# Substitutions in a minibinder against RecX

The target is regulatory protein RecX from Enterobacteriaceae.

Target sequence: MPAVPQKVMGPARIRQELNQKGISREATEKAMRECDIDWCALARDQATRKYGEPLPTVFSEKVKIQRFLLYRGYLMEDIQDIWRNFAD

Starting binder sequence: PSLEEYAQQNSDFMIEKFSEAGAKPEDVDSDHIGEVLFVPFRQQLKKHLKRDGVLGNYSDDEIEAQAKKALAQFPVDLKARLEAEAAAEAAANN

Folding the sequences together gives this model.
């Protein structure tokens, strides 16, 4: 039994994948927005698994990480905040 | 509530949100949907467990297993809910 799904994906990619399965993009967007998902936290977790903790703060590394997360389907509104110092 | 009950409540919550958003069942492919939603589903499940102060009662492996179990059933339950709602709407509009 697989322990983890093949892909970790953000909301834009989830919307695309579910649309291929018959659920409209608009319905998916509204439903996921109302599910109270912390996409920033998920994006940060994915980035720290790939790049380590703490995340690099050098500008060129930030851009690389942001492009990676955009490719995975996260939105820039969530990505931009992954460097904020949050209490866990 | 048991961990299984928390996972089922989380599944029911997501199903309700897709229904309220107007999702239609017509071509839902059940196997892939659970894989796509696993990560956000697990986050919500952990959030609900933390809200109620019981997150520490369960290992990550236990939480993951229950999330997977609920998501295996999720597409079947979602499709059934959407089909029932479509049938009710058709009856009401005729």
């Amino acid at each position: 039994m697989p322990a983890v799904p093949q892909k970790v994906m953000g909301p834009a990619r989830i919307r695309q994948e579910l649309n291929q399965k018959g659920i409209s993009r608009e319905a998916t967007e509204k439903a996921m927005r109302e599910c109270d998902i912390d996409w920033c936290a998920l994006a940060r977790d994915q980035a720290t698994r790939k790049y380590g903790e703490p995340l690099p703060t050098v500008f060129s590394e930030k851009v690389k990480i942001q492009r990676f997360l955009l490719y995975r389907g996260y939105l820039m509104e969530d990505i931009q905040d992954i460097w904020r110092n949050f209490a866990d | 509530p048991s961990l299984e009950e928390y996972a089922q409540q989380n599944s029911d919550f997501m199903i309700e949100k897709f229904s309220e958003a107007g999702a239609k069942p017509e071509d839902v492919d059940s196997d892939h949907i659970g894989e796509v939603l696993f990560v956000p589903f697990r986050q919500q499940l952990k959030k609900h467990l933390k809200r109620d102060g019981v997150l520490g009662n369960y290992s990550d492996d236990e939480i993951e297993a229950q999330a997977k179990k609920a998501l295996a059933q999720f597409p079947v339950d979602l499709k059934a809910r959407l089909e029932a709602e479509a049938a009710a709407e058709a009856a009401a509009n005729n």

All structures and outcomes described here are model predictions, and none comes from an experiment.

## 1. Val36Glu

Val36Glu, in the binder's second helix, is predicted to diminish binding sharply relative to the starting design, the initial reference. Val36 rests against target Ile14, Glu17 and Leu18, whereas the mutant cannot be placed reliably on the target. Glutamate probably suffers both from burying a charge among nonpolar side chains and from approaching the like charge of Glu17.

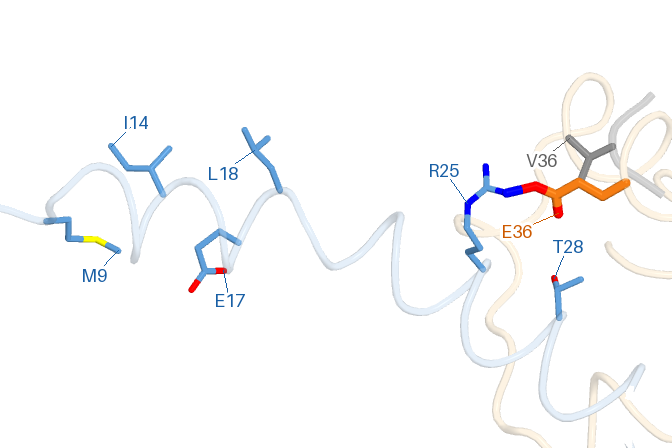
Val36Glu near target Ile14, Glu17 and Leu18, with the old side chain gray, the new one orange and target residues blue. Throughout, dashed lines are the polar contacts of just the one model drawn; the description keeps to bonds found in a majority of the models.

## 2. Val28Ile/Gln44Leu

Together, Val28Ile/Gln44Leu are predicted to boost binding. In the binder's loop, Val28 has no consistent partner, but Ile28 reaches target Ile23. In the second helix, Leu44 gives up glutamine's hydrogen bond to the target Cys35 backbone and stays against target Ile37. Binder Val36 also gains contact with target Lys21. More nonpolar burial may explain the gain, though neither substitution can be credited alone. This mutant becomes the reference.

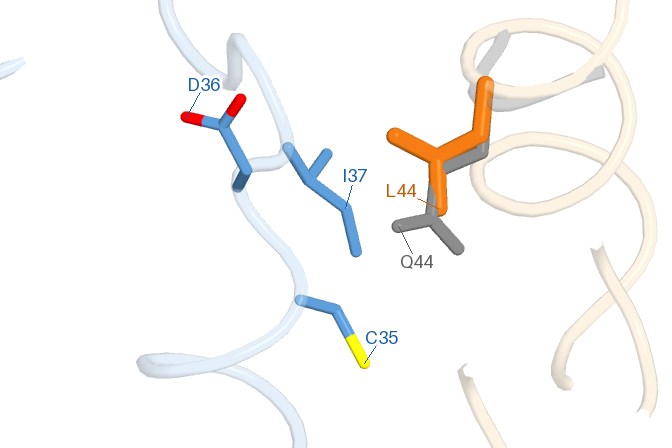
Gln44Leu beside target Cys35, Asp36 and Ile37.

## 3. Leu44Ser

With Leu44Ser, predicted binding diminishes. Leucine lies against target Ile37, which the short, polar serine only grazes. This suggests that covering Ile37 matters, although it does not show how leucine alone compares with the original glutamine. Leu44 stays.

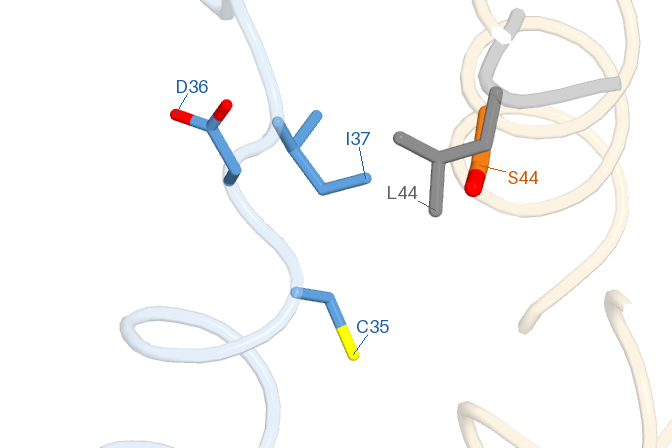
Leu44Ser with target Cys35, Asp36 and Ile37.

## 4. Phe18Tyr

Phe18Tyr, in the binder's first helix, is predicted to diminish binding greatly. Phenylalanine nestles among target Leu18, Ile23, Ala31 and Met32, and with tyrosine no dependable complex emerges. The only addition is a hydroxyl, which likely finds neither room nor a good hydrogen-bond partner in this hydrophobic patch.

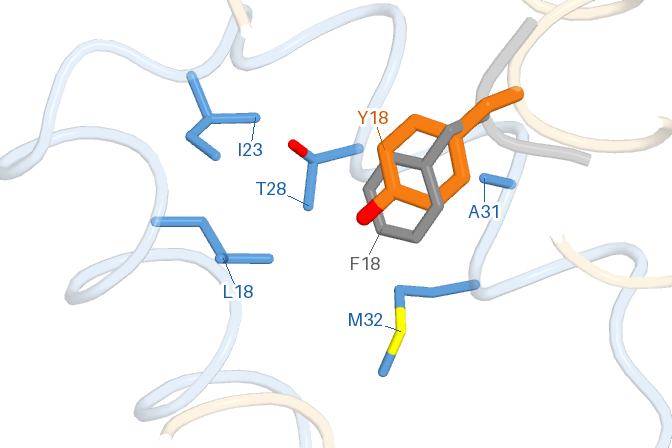
Phe18Tyr among target Leu18, Ile23, Thr28, Ala31 and Met32.

## 5. Val36Phe

Modelled binding diminishes with Val36Phe. The reference valine touches target Ile14, Glu17, Leu18 and Lys21. The ring keeps most of these neighbours and extends to target Lys7 and Met9, but loses Ile14. It may be too large to settle where valine sits, so wider reach need not mean a better fit.

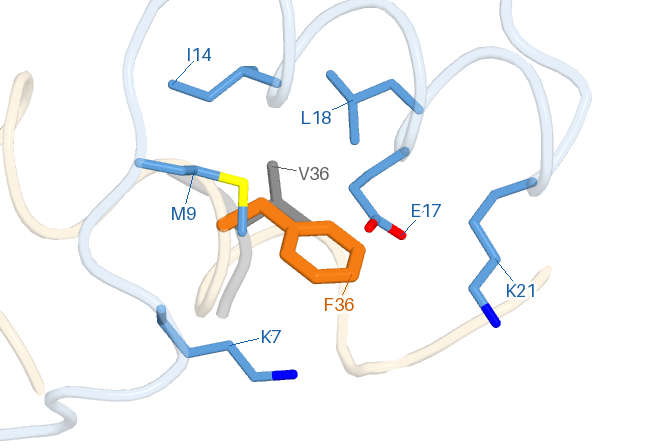
Val36Phe with target Lys7, Met9, Ile14, Glu17, Leu18 and Lys21.

## 6. Val36Met

The Val36Met substitution is predicted to diminish binding. Methionine retains target Glu17 and Leu18 but lets go of Ile14 and Lys21. The losses spread: binder Phe18 parts from target Leu18, and binder Ser30 and Ile33 from target Lys21. Hydrophobicity alone seems insufficient here, and valine's compact shape may help neighbouring residues seat properly.

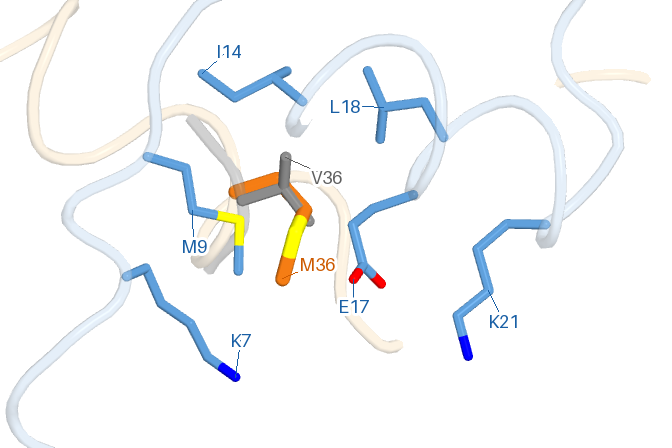
Val36Met near target Ile14, Glu17, Leu18 and Lys21.

## 7. Pro40Val

For Pro40Val, in the binder's second helix, the prediction is greatly diminished binding. Proline fits against target Ile14, Met32, Ile37 and Trp39, while the mutant's placement is uncertain. Valine is also small and nonpolar, so the site probably depends on the shape of the proline ring or on the way it bends the helix.

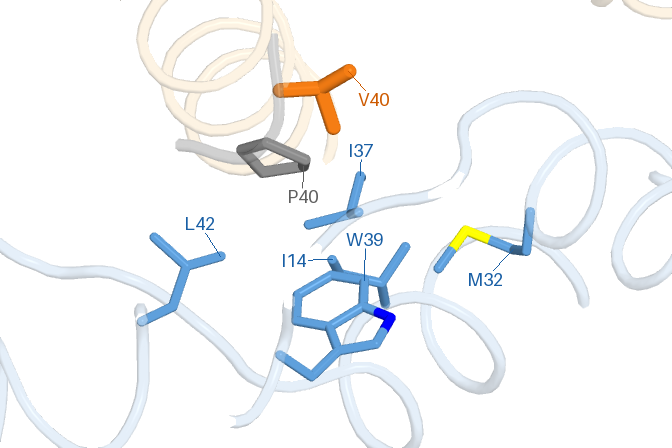
Pro40Val among target Ile14, Met32, Ile37, Trp39 and Leu42.

## 8. Val39Gly

Val39Gly is predicted to boost binding. Valine, in the binder's second helix, leans on target Val8 and Leu42, which glycine hardly reaches. Meanwhile binder Phe38 gains contact with target Val8, and binder Val36 loses target Lys21. Removing the side chain may let the target's N-terminal loop settle against Phe38, though the contacts do not establish this. The mutant is the new reference, carrying Ile28 and Leu44 with it.

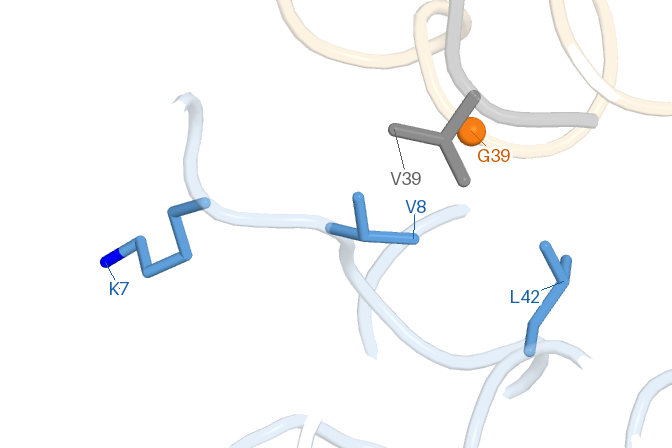
Val39Gly beside target Lys7, Val8 and Leu42.

## 9. Ile33Leu/Val36Tyr

Predicted binding diminishes steeply with Ile33Leu/Val36Tyr, both in the second helix. Ile33 contacts target Leu18 and Lys21, but Leu33 finds no lasting partner. Tyr36 keeps valine's neighbours, target Met9, Ile14, Glu17 and Leu18, and adds Lys21. Elsewhere, binder Phe18 loses target Leu18 and Met32, and binder Lys47 loses its hydrogen bond to the target Asp36 backbone. The bulky ring may wedge the surfaces apart, but its effect cannot be separated from that of leucine.

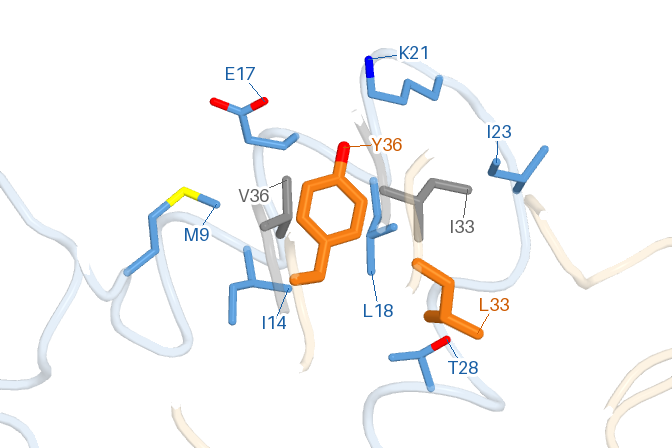
Ile33Leu/Val36Tyr near target Met9, Ile14, Glu17, Leu18 and Lys21.

## 10. Gln43Asn

Gln43Asn, in the second helix, is predicted to diminish binding severely. Local contacts do not explain this: both amides hydrogen-bond to the target Asp38 backbone and touch Asp38 and Leu42. Farther away, binder Ile33, Phe38 and Leu44 lose target Lys21, Val8 and Cys35, respectively, and binder Glu20 nears the like charge of target Glu34. Perhaps the shorter side chain keeps its bond only by shifting the binder.

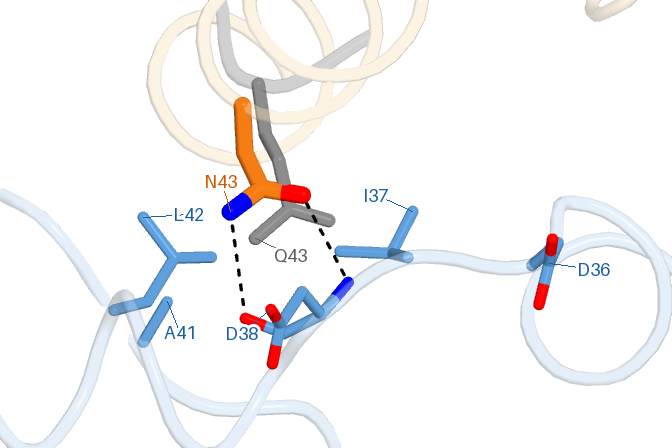
Gln43Asn with target Ile37, Asp38, Ala41 and Leu42.

## 11. Phe38Thr/Pro40Tyr

The pair Phe38Thr/Pro40Tyr greatly diminishes modelled binding. In the reference, Phe38 covers target Gln6 and Val8, and Pro40 sits among target Ile14, Met32, Ile37 and Trp39. The mutant has no trustworthy bound arrangement. Tyrosine plausibly overfills the proline site, which is already sensitive to valine, although losing the Phe38 ring may also contribute.

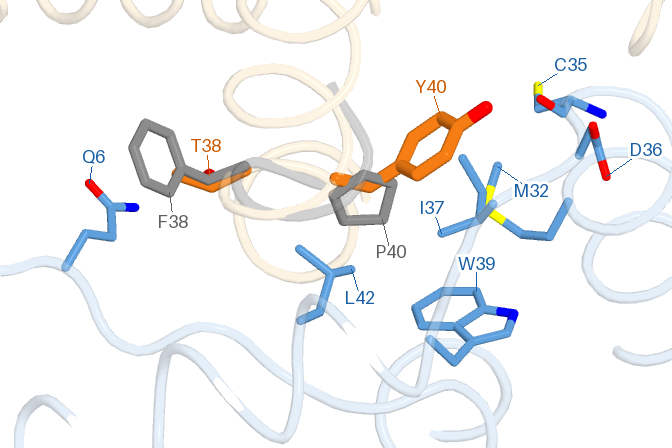
Phe38Thr/Pro40Tyr laid onto the reference pose, near target Gln6, Met32, Ile37 and Trp39.

## 12. Ala23Val

Ala23Val leaves predicted binding essentially unchanged. This binder loop alanine brushes target Ile23 and Ala27, and valine makes firmer contact with target Ile23. The extra nonpolar contact apparently adds little, and the reference keeps alanine.

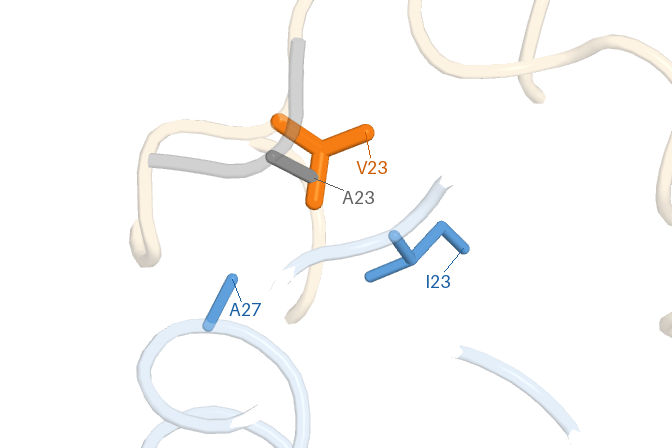
Binder Ala23Val beside target Ile23 and Ala27.

## 13. Glu35Asp/Lys47Phe

Glu35Asp/Lys47Phe, both in the second helix, are predicted to diminish binding drastically. Glu35 only skims target Gln6, while Lys47 hydrogen-bonds to the target Asp36 backbone. The mutant cannot be positioned with confidence. A phenylalanine side chain cannot make that bond, and aspartate generally suits helices less than glutamate does, so either substitution or both could be responsible.

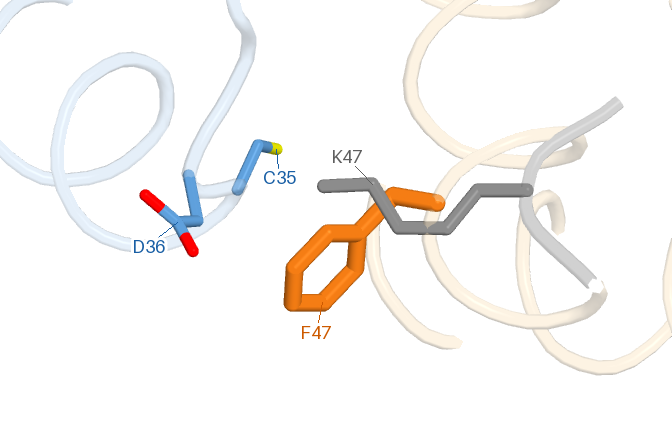
Lys47Phe beside target Cys35 and Asp36.

## 14. Gln43Phe

With Gln43Phe, binding is predicted to diminish. The ring still touches target Asp38 and Leu42 and adds Ile37, but the hydrogen bond to the Asp38 backbone disappears. Binder Lys47 also loses its bond to target Asp36, while binder Met14 and Ile33 leave target Cys35 and Lys21, respectively. Added packing seems a poor exchange for an amide with glutamine's reach.

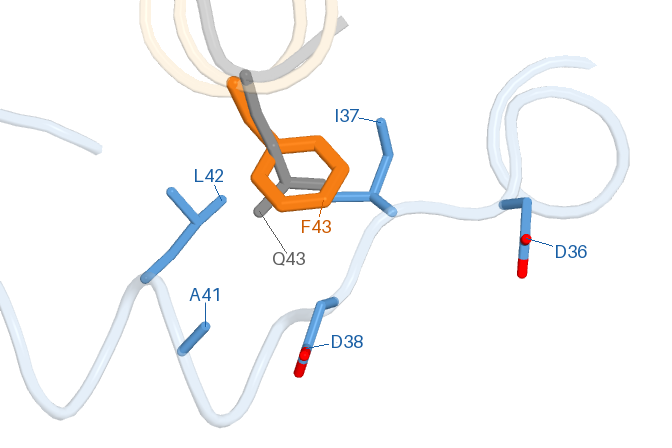
Gln43Phe with target Asp36, Ile37, Asp38 and Leu42.

## 15. Asp29Val/His32Ser

The loop substitutions Asp29Val/His32Ser make little difference to predicted binding. Asp29 lies against target Lys21, and their backbones share a hydrogen bond, whereas Val29 makes only glancing contact. Conversely, Ser32 hydrogen-bonds to that lysine, which histidine scarcely touches. Binder Val36 regains target Lys21, and binder Phe38 loses target Val8. The gains and losses may cancel, and the reference stands.

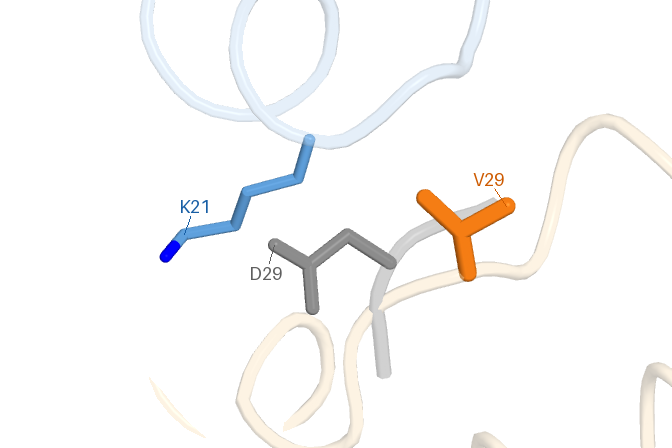
Asp29Val beside target Lys21.

## 16. Lys24Arg

Predicted binding holds about level with Lys24Arg. Either residue in this binder loop makes only marginal contact with target Gly22. Both are long and positively charged, so the target probably sees little difference. Lys24 is retained.

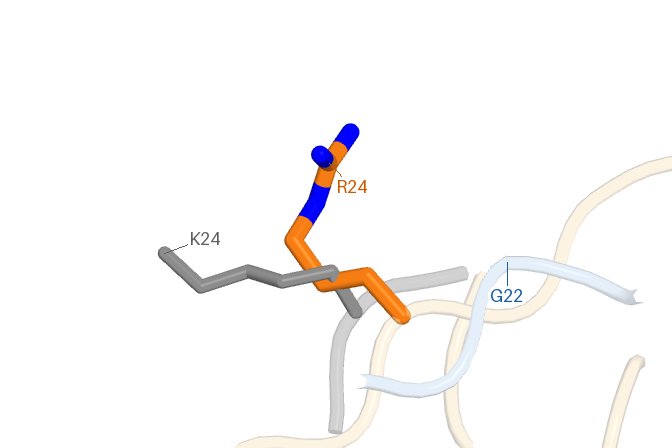
Lys24Arg beside target Gly22.

## 17. Leu37Gln

Leu37Gln, in the second helix, is predicted to diminish binding sharply. Leucine presses against target Met32, and the glutamine mutant yields no convincing complex. Binder Phe18 and Pro40 contact the same methionine in the reference, so the polar amide likely lands within the interface's hydrophobic core. A residue with few partners can still matter a great deal.

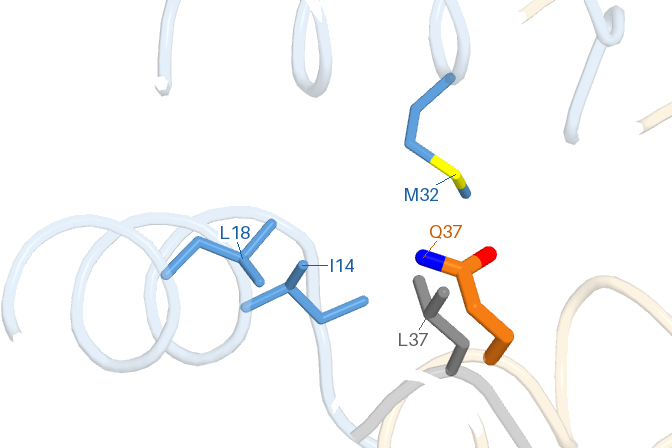
Leu37Gln near target Ile14, Leu18 and Met32.

## 18. Ala23Lys

Ala23Lys diminishes computed binding. Alanine lightly touches target Ile23 and Ala27, and lysine makes similarly faint contact with target Gly22, Ser24 and Ala27. However, binder Ala21 loses target Lys30 and Ala31, binder Phe38 loses target Val8, and binder Glu20 approaches the like-charged target Glu34. A long, charged side chain may displace the end of the first helix where the smaller valine is tolerated.

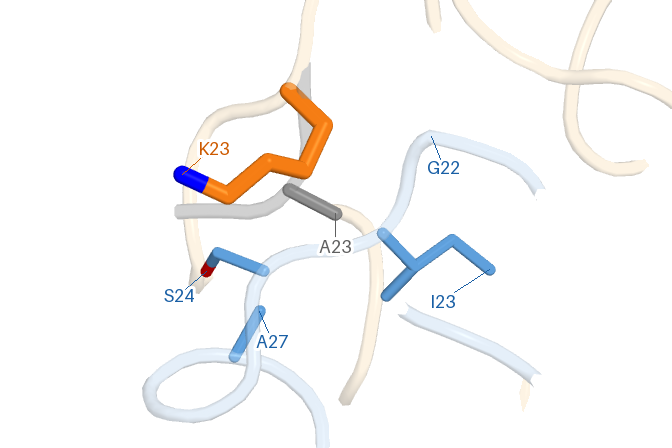
Binder Ala23Lys near target Gly22, Ile23, Ser24 and Ala27.

## The final design and what RecX wants

The best design overall is mutant 8, which carries Val28Ile/Val39Gly/Gln44Leu. Together, these substitutions are predicted to boost binding greatly over the start.

Final binder sequence: PSLEEYAQQNSDFMIEKFSEAGAKPEDIDSDHIGEVLFGPFRQLLKKHLKRDGVLGNYSDDEIEAQAKKALAQFPVDLKARLEAEAAAEAAANN

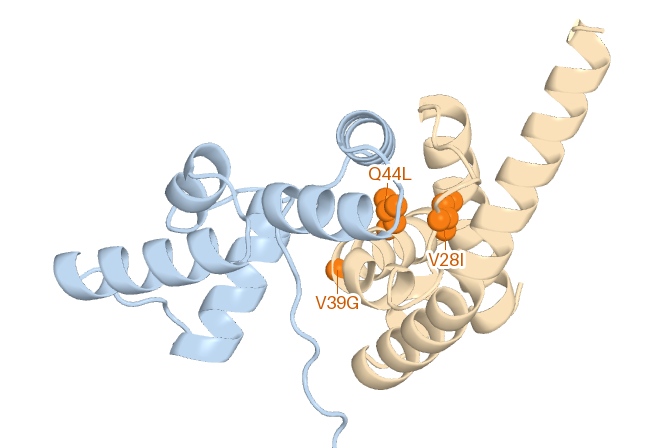
The final complex, with the target pale blue, the binder pale orange and side chains that differ from the start as orange spheres.

The predictions favor a closely fitted hydrophobic core over target Ile14, Leu18, Ile23, Met32 and Ile37. On the binder, that means phenylalanine at 18, compact valine at 36, nonpolar leucine at 37 and proline at 40. Beside this core they favor glutamine at 43, whose length and amide seem suited to the target Asp38 backbone. Binder Lys47 bonds to the same target loop, although its contribution is not tested alone.

Around these anchors, the predictions favor binder Ile28 and Leu44, introduced as a pair, against target Ile23 and Ile37, and glycine over valine at 39. The binder's loop is more forgiving, accepting Ala23Val, Lys24Arg and Asp29Val/His32Ser without clear benefit.

The changes to avoid, on these predictions, are added polarity at binder positions 18, 36, 37 and 44, extra bulk at 36, replacement of Pro40, a shorter or aromatic side chain at 43, and lysine at 23.